# Designing a minibinder for the copper chaperone CopZ

The target is the copper chaperone CopZ from Winogradskyella, or possibly one domain of it.

Target sequence: MTSTARIEVQQSFCKNCSDCIKKELQVIEDVNNVRLYPKDSLITFNFFKADRLSAALNVLSRLGYPEKGERVDNSVFKTLCRC

Starting minibinder: SRPYYLLVTAISESDLDKILDVAYDVEVEVTTKDGTRYYRVRVDGLSADEDRTVRNRARSEERSKLLMALLRKNNIPFRVVYDDEEEEEEELLN

Predicted complex (target, then binder):
């Protein structure tokens, strides 16, 4: 059975960054139905095991989009995706 | 019956997987505080749109009771959250 992750991220993203984020998340095994909502700084996807959720969150942090409460160097994400 | 959902919190992948093994079709939010990920798991109990039939409402409530029993058996704490608890303050307060 699948569950839905609803991840509010700390940095806003535009359509170009949305496409970049989506492509990076789609390579994770058993992460499906990735949707991005720029207006809400929100990303959702389906998963069914905690390690897949963690993999997705780690990818997001590496791209400069950590989940709420986590702080990372914001200058990194400016080189990965152009908004 | 009033609409409600169950709220379960986990602080580790292991605890989250225990919840996922017991509940299906859940919604998970994640926040991080002091380097620790907190998983807030929402499990629908009795939805507001279940008033179509009494049978559907009874079935949903039975499943929610079974889930609560399983969570208790596995020592997984949870909260029952009603959609509009605070809106029914007594008229006497006015």
């Amino acid at each position: 059975m699948t569950s839905t992750a609803r991840i509010e991220v700390q940095q806003s993203f535009c359509k170009n960054c949305s496409d970049c984020i989506k492509k990076e998340l789609q390579v994770i095994e058993d992460v499906n139905n990735v949707r991005l909502y720029p207006k809400d700084s929100l990303i959702t996807f389906n998963f069914f095991k905690a390690d897949r959720l963690s993999a997705a969150l780690n990818v997001l942090s590496r791209l400069g989009y950590p989940e709420k409460g986590e702080r990372v160097d914001n200058s990194v994400f400016k080189t990965l995706c152009r908004c | 019956s009033r609409p409600y959902y169950l709220l379960v919190t986990a602080i580790s992948e292991s605890d989250l997987d225990k919840i996922l093994d017991v509940a299906y079709d859940v919604e998970v939010e994640v926040t991080t505080k002091d380097g620790t990920r907190y998983y807030r798991v929402r499990v629908d109990g009795l939805s507001a749109d279940e008033d179509r039939t009494v049978r559907n409402r009874a079935r949903s409530e039975e499943r929610s009771k079974l889930l609560m029993a399983l969570l208790r058996k596995n020592n997984i704490p949870f909260r029952v959250v009603y959609d509009d608890e605070e809106e029914e303050e007594e008229e006497l307060l006015n």

All structures and binding effects here are computed, so experiments might show something different.

## Design 1

Q: What happens when the binder takes E13R, D17M, Y24W and R37H?

A: The calculation strongly disfavors this design. In strand 3, Arg37 packs on the target's Leu57, hydrogen-bonds to Asn58 and forms a salt bridge with Glu67. His37 manages only a hydrogen bond to Glu67, and Arg13 in helix 1 takes over the old contacts. Nearby, Met17 cannot make the hydrogen bond Asp17 has with the target's Ala50 backbone. Loop residue 24 still touches the target's Met1.

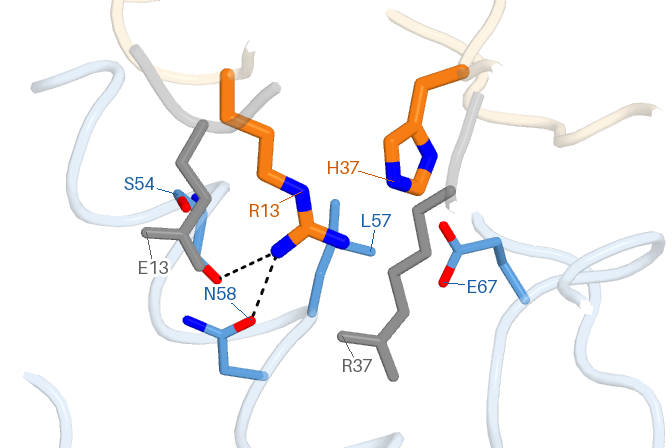
E13R and R37H near target Ser54, Leu57, Asn58 and Glu67, with the old binder overlaid on the new pose (old side chains gray, new orange, target blue). Dashes in these pictures mark polar contacts in a single prediction; the text goes by what most predictions agree on, which may be fewer bonds.

## Design 2

Q: How does the starting sequence respond to D17E, E27Y, E29K and R37K?

A: It becomes a poorer predicted binder. Glu17 and, in strand 2, Tyr27 preserve their positions' contacts, and residue 29 remains peripheral. Lys37 stays positive but loses the arginine's hold on the target's Leu57, Asn58 and Glu67, suggesting that charge alone is insufficient.

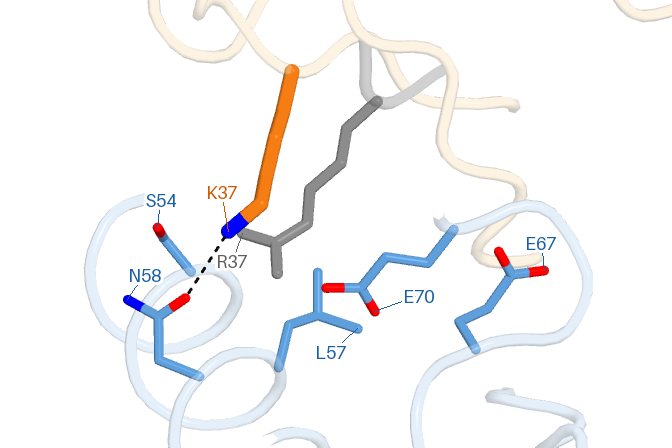
R37K with target Leu57, Asn58, Glu67 and Glu70.

## Design 3

Q: What do L20F, V26T and E29D do together?

A: They are predicted to be neutral and are not kept. In helix 1, Phe20 trades packing on the target's Lys49 for Ser3 and Phe47. Loop residue Thr26 retains the backbone pairing with the target's Thr4 and adds a hydrogen bond to Ser3, while Asp29 stays marginal. New contacts need not improve the prediction.

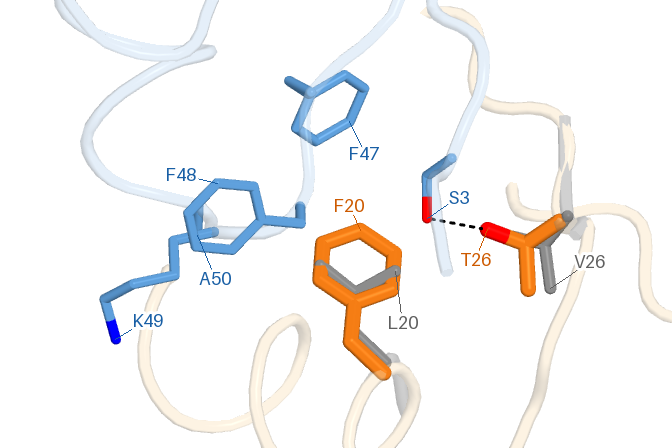
L20F and V26T beside target Ser3, Phe47 and Lys49.

## Design 4

Q: How do L16Y, V26A and V30I fare?

A: They are predicted to be severely damaging, and no reliable complex emerges. In the parent sequence, Leu16 in helix 1 rests on the target's Ala50, Val26 pairs with Thr4, and Val30 in strand 2 packs against Ile7, Leu53 and Leu57. Larger residues at 16 or 30 may crowd these nonpolar contacts.

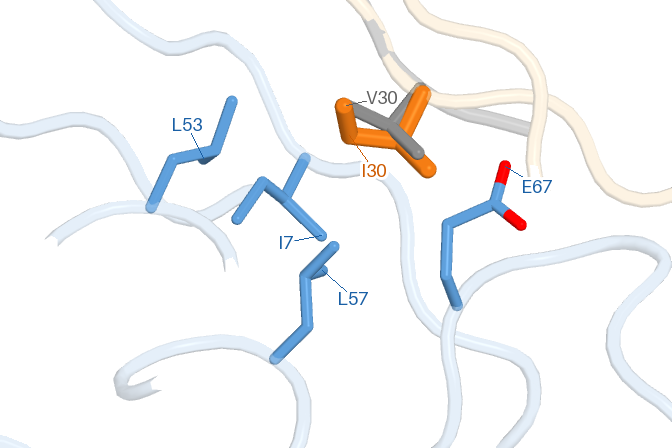
V30I among target Ile7, Leu53, Leu57 and Glu67.

## Design 5

Q: What is the effect of E13L, L16M and R37G?

A: The set is predicted to be highly deleterious. Met16 reaches the target's Leu53 as well as Ala50, but Leu13 cannot hydrogen-bond to Ser54. Gly37, lacking a side chain, gives up the target's Leu57, Asn58 and Glu67. The extra packing apparently cannot offset these losses.

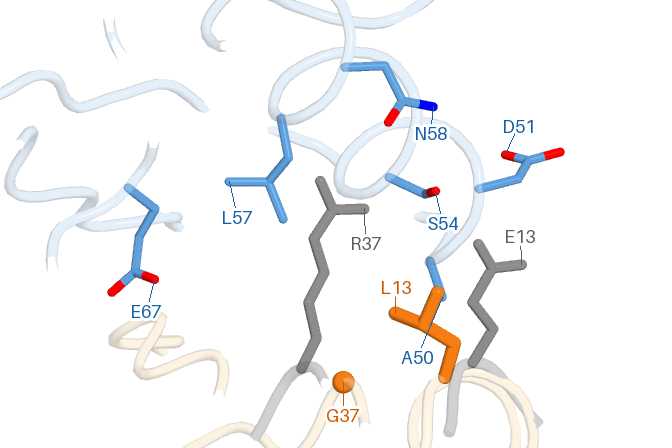
E13L and R37G with target Ala50, Ser54, Leu57, Asn58 and Glu67.

## Design 6

Q: What follows from L20F, D25W and Y39E?

A: This is a far poorer predicted binder, with no dependable pose. Phe20 is tolerated in design 3, so suspicion falls on the other substitutions. Y39E puts a charge where a strand 3 ring packs on the target's Leu53, and D25W adds bulk to a loop that only grazes the target's Thr2 and Ser3.

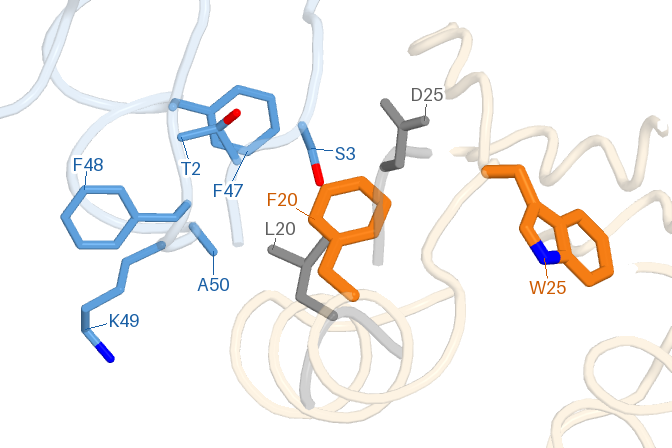
L20F and D25W, laid onto the parent pose, near target Thr2, Ser3, Phe47 and Lys49.

## Design 7

Q: How does the binder do with E13F, V28I and R37Y?

A: It is strongly disfavored by the calculation. In strand 2, Ile28 keeps the valine's backbone bonds to the target's Thr4 and Arg6 and its packing on Phe47. Phe13 and Tyr37 also pack, but the polar links to the target's Ser54, Asn58 and Glu67 disappear, which may explain the decline.

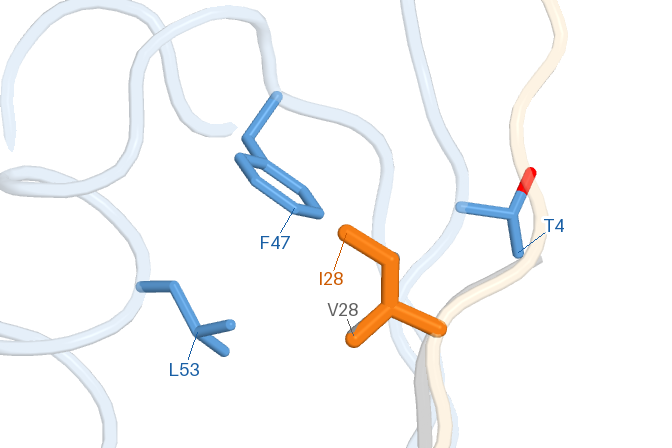
V28I with target Thr4, Phe47 and Leu53.

## Design 8

Q: What comes of L16V, L20I and T32R?

A: The combination is predicted to be beneficial and becomes the parent sequence. Val16 still touches the target's Ala50, while Ile20 shifts from Lys49 to the hydrophobic Phe47. In strand 2, Arg32 replaces the threonine's hydrogen bond to the target's Glu67 with a salt bridge, reaches Ser61 and Val72, and extends backbone pairing from Lys68 to Glu70. A positive residue plausibly suits this acidic loop, but the substitutions share the credit.

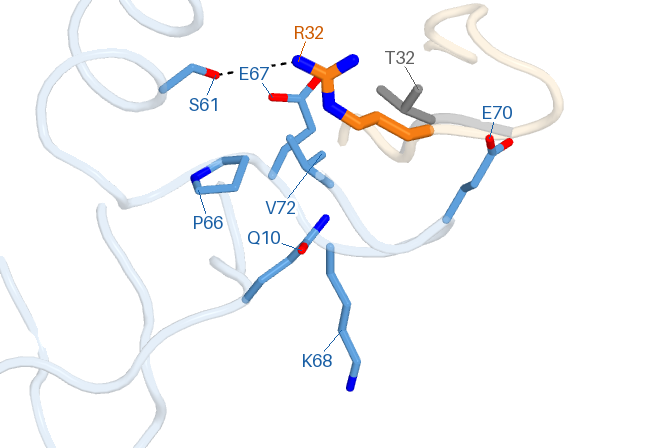
T32R with target Ser61, Glu67, Lys68, Glu70 and Val72.

## Design 9

Q: How does this parent sequence take E13M, R32Y, G35N and R37K?

A: The substitutions are predicted to be very damaging, leaving the pose uncertain. Both arginines that pair with the target's Glu67 are replaced, as is Glu13, the partner of its Ser54. Asn35 may also strain a binder loop whose glycine backbone bonds to the target's Glu70.

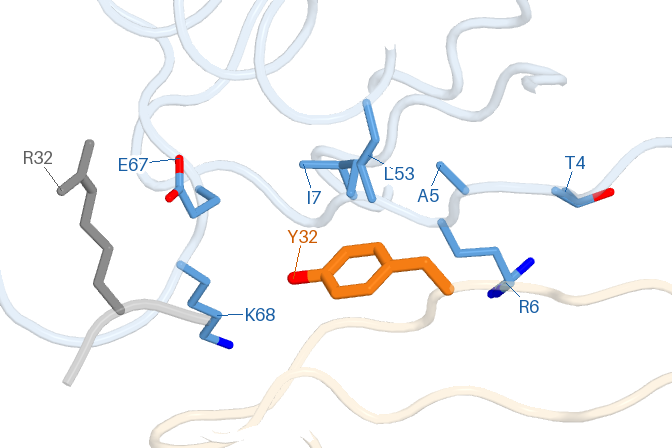
R32Y, laid onto the parent pose, with target Arg6, Ile7, Glu67 and Lys68.

## Design 10

Q: What results from E13R, D17T, K33N and Y39R?

A: The calculation heavily disfavors them and finds no convincing pose. In the parent sequence, Glu13 and Tyr39 hydrogen-bond to the target's Ser54, Tyr39 covers Leu53, and Asp17 forms a salt bridge with Lys49. Removing these acids and adding arginines may upset both charge pairing and packing. Lys33, in strand 2, has little target contact to lose.

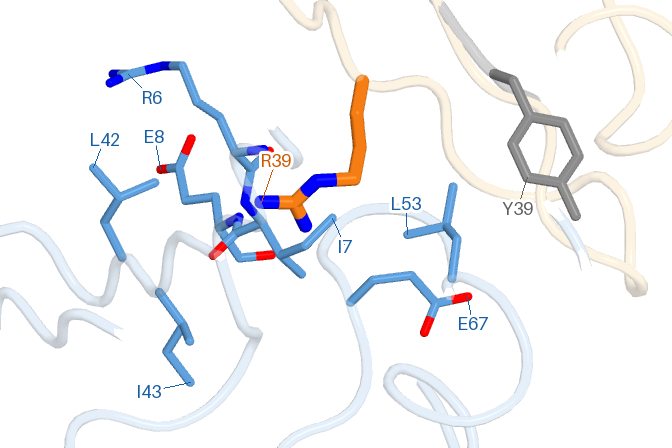
Y39R, laid onto the parent pose, with target Ile7, Leu53 and Glu67.

## Design 11

Q: What happens along strand 2 and its preceding loop with V26N, V28Y, V30Y and T31Q?

A: The design is a much poorer predicted binder, without a trustworthy pose. The parent's Val26 and Val28 pair with the target's strand, and Val28 and Val30 face its hydrophobic Phe47, Ile7, Leu53 and Leu57. Tyrosines are probably too large here. Thr31 lies at the fringe of the interface.

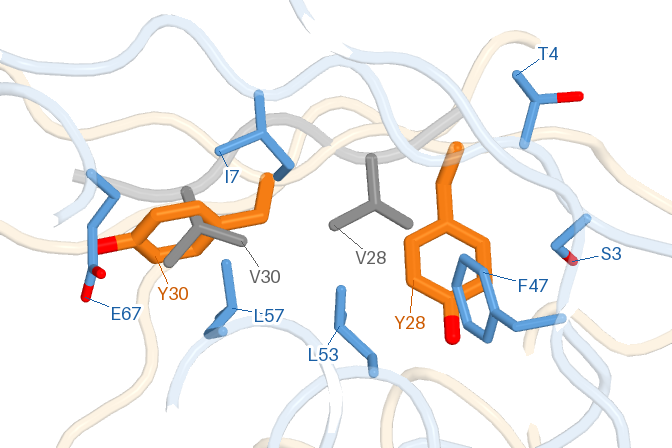
V28Y and V30Y, laid onto the parent pose, with target Ile7, Phe47, Leu53 and Leu57.

## Design 12

Q: What is the outcome of V26Q, K33H, D34H and R37Y?

A: They are predicted to be strongly deleterious. Gln26 loses the backbone bonds to the target's Ser3 and Thr4. His33 stays peripheral, and loop residue His34 removes a like-charge encounter with the target's Glu70 and packs on Arg71. Tyr37 bonds to the target's Ser54, but neither it nor Arg32 now forms a salt bridge with Glu67. Both ends of the interface appear to loosen.

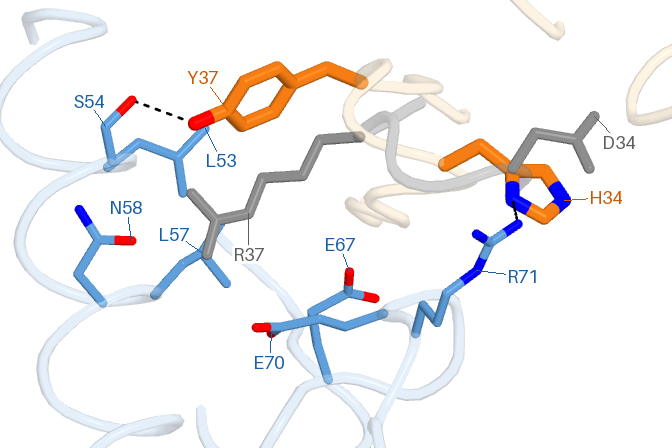
R37Y and D34H with target Ser54, Leu57, Glu67, Glu70 and Arg71.

## Design 13

Q: What do I20Q, R32Y and Y39F bring?

A: They yield a far poorer predicted binder. Gln20 swaps packing on the target's Phe47 for hydrogen bonds to Ser3 and the Phe48 backbone. Tyr32 lies against the target's loop without the salt bridge or backbone pairing. Phe39 still covers the target's Leu53 but lacks the hydroxyl for Ser54. Any of these losses could contribute.

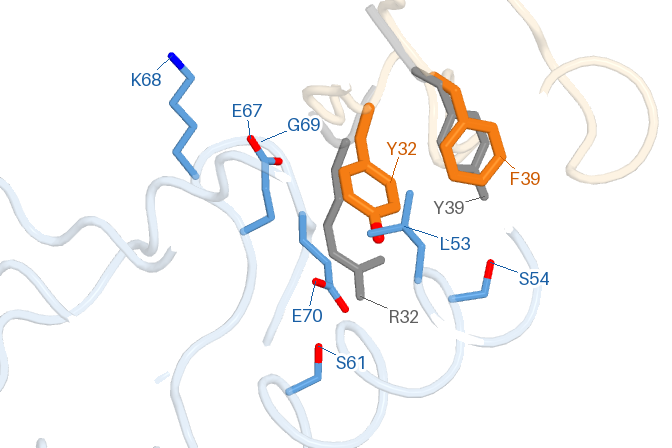
R32Y and Y39F with target Leu53, Ser54, Glu67 and Glu70.

## Design 14

Q: How do E13P, R32T and D34N compare with the parent sequence?

A: They are predicted to be tolerated, without gain, so the parent stays. Pro13 only brushes the target's Ala50 and Ser54. Thr32 hydrogen-bonds to the target's Glu67 and preserves backbone pairing with Lys68 and Glu70, while Asn34 removes a negative charge near Glu70. Neither Glu13 nor Arg32 seems indispensable, although Asn34 may compensate.

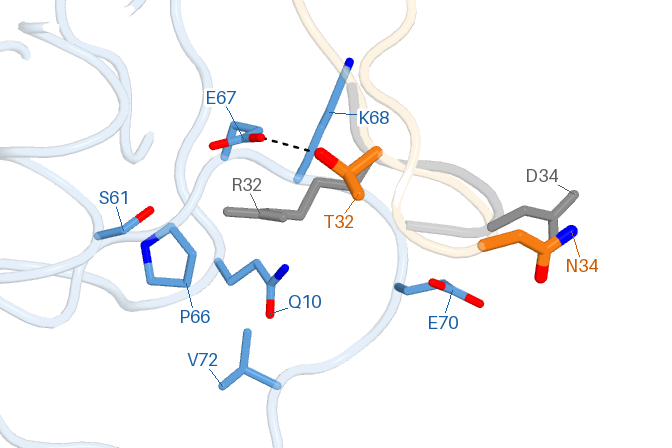
R32T and D34N with target Ser61, Glu67, Lys68 and Glu70.

## Design 15

Q: What changes with Y24G, D25N, T31R and S60A?

A: The set is predicted to be advantageous and is carried forward. In the binder's loop, Asn25 takes over packing on the target's Met1 as Gly24 withdraws. Neither Arg31 nor Ala60, in helix 2, contacts the target steadily. Val30 gains a backbone bond to the target's Arg6, while Arg32 loses those to Lys68 and Glu70. Longer strand pairing may help, but the contacts do not clearly explain the gain.

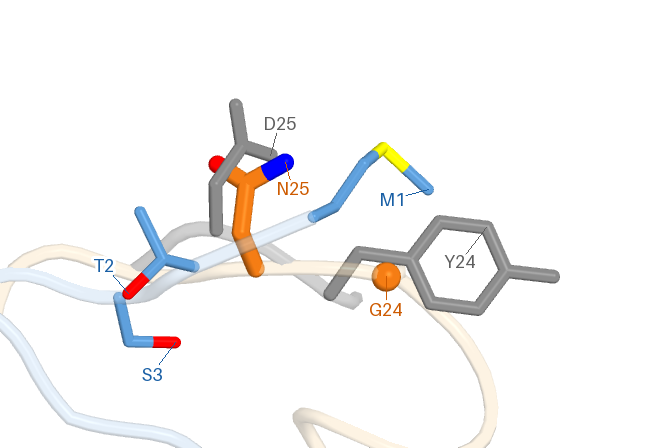
D25N and Y24G beside target Met1, Thr2 and Ser3.

## Design 16

Q: How does the updated parent sequence respond to E13A, D17L, R32L and Y39I?

A: The calculation strongly disfavors the result and cannot place it reliably. These nonpolar side chains cannot reproduce the parent's hydrogen bonds to the target's Ser54 and Ala50 or Arg32's salt bridge with Glu67. The ring over the target's Leu53 also goes, so the damage may be cumulative.

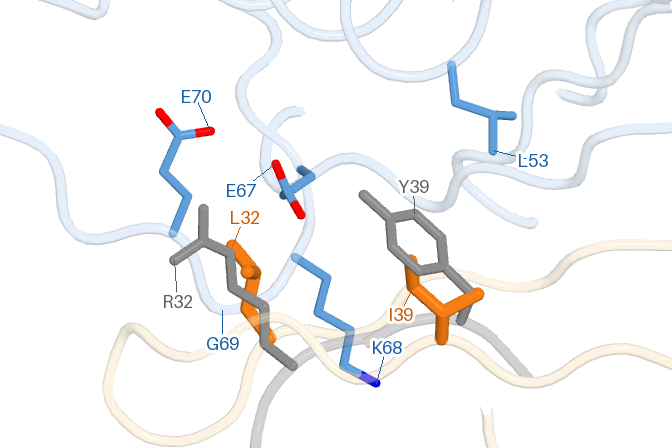
R32L and Y39I, laid onto the parent pose, with target Leu53, Glu67 and Glu70.

## Design 17

Q: What is the effect of E13L, E27R, V28I and E29L?

A: They are predicted to be deleterious and are not kept. Ile28 adds packing on the target's Leu53 and Leu29 still touches Arg6, but Leu13 loses its bonds to Ser54. Arg27 leaves the target's Arg6, perhaps through charge repulsion, and Val30's backbone bond to that residue disappears.

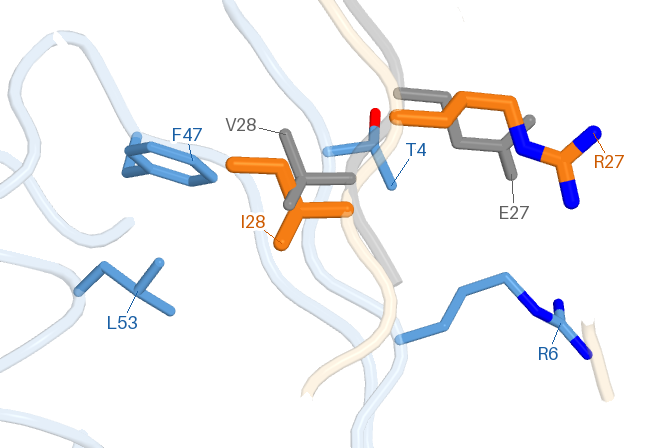
V28I and E27R with target Thr4, Arg6, Phe47 and Leu53.

## What the target wants

Design 15 is the best overall. It carries L16V, L20I, Y24G, D25N, T31R, T32R and S60A, and is a far better predicted binder than the start, with a confidently modelled interface.

Final sequence: SRPYYLLVTAISESDVDKIIDVAGNVEVEVRRKDGTRYYRVRVDGLSADEDRTVRNRARAEERSKLLMALLRKNNIPFRVVYDDEEEEEEELLN

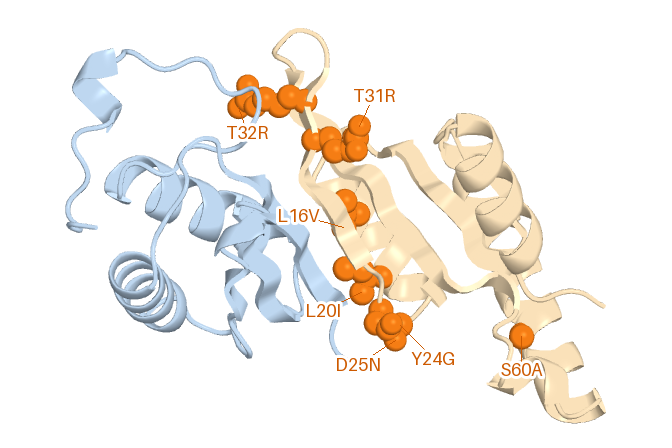
The final complex, with the target pale blue, the binder pale orange and the substituted side chains as orange spheres.

Because substitutions come in groups, each preference is an inference. The predictions favor a binder strand whose residues 26, 28 and 30 pair with the target's backbone from Ser3 to Arg6. They favor compact hydrophobic side chains: Val28 and Ile20 against the target's Phe47, Val30 against Ile7 and Leu57, and Val16 against Ala50. Tyr39 covers the target's Leu53.

Around that core, the predictions favor Asp17 bonding to the target's Ala50 backbone and Arg37 spanning Leu57 and Glu67. Position 32 accepts arginine or threonine, both able to bond to the target's Glu67. Glu13 suits the target's Ser54, although proline is tolerated in one combination.

The predictions argue against enlarging Val28 or Val30, replacing Arg37 or Tyr39, and trading the polar contacts around the core for hydrophobic packing alone.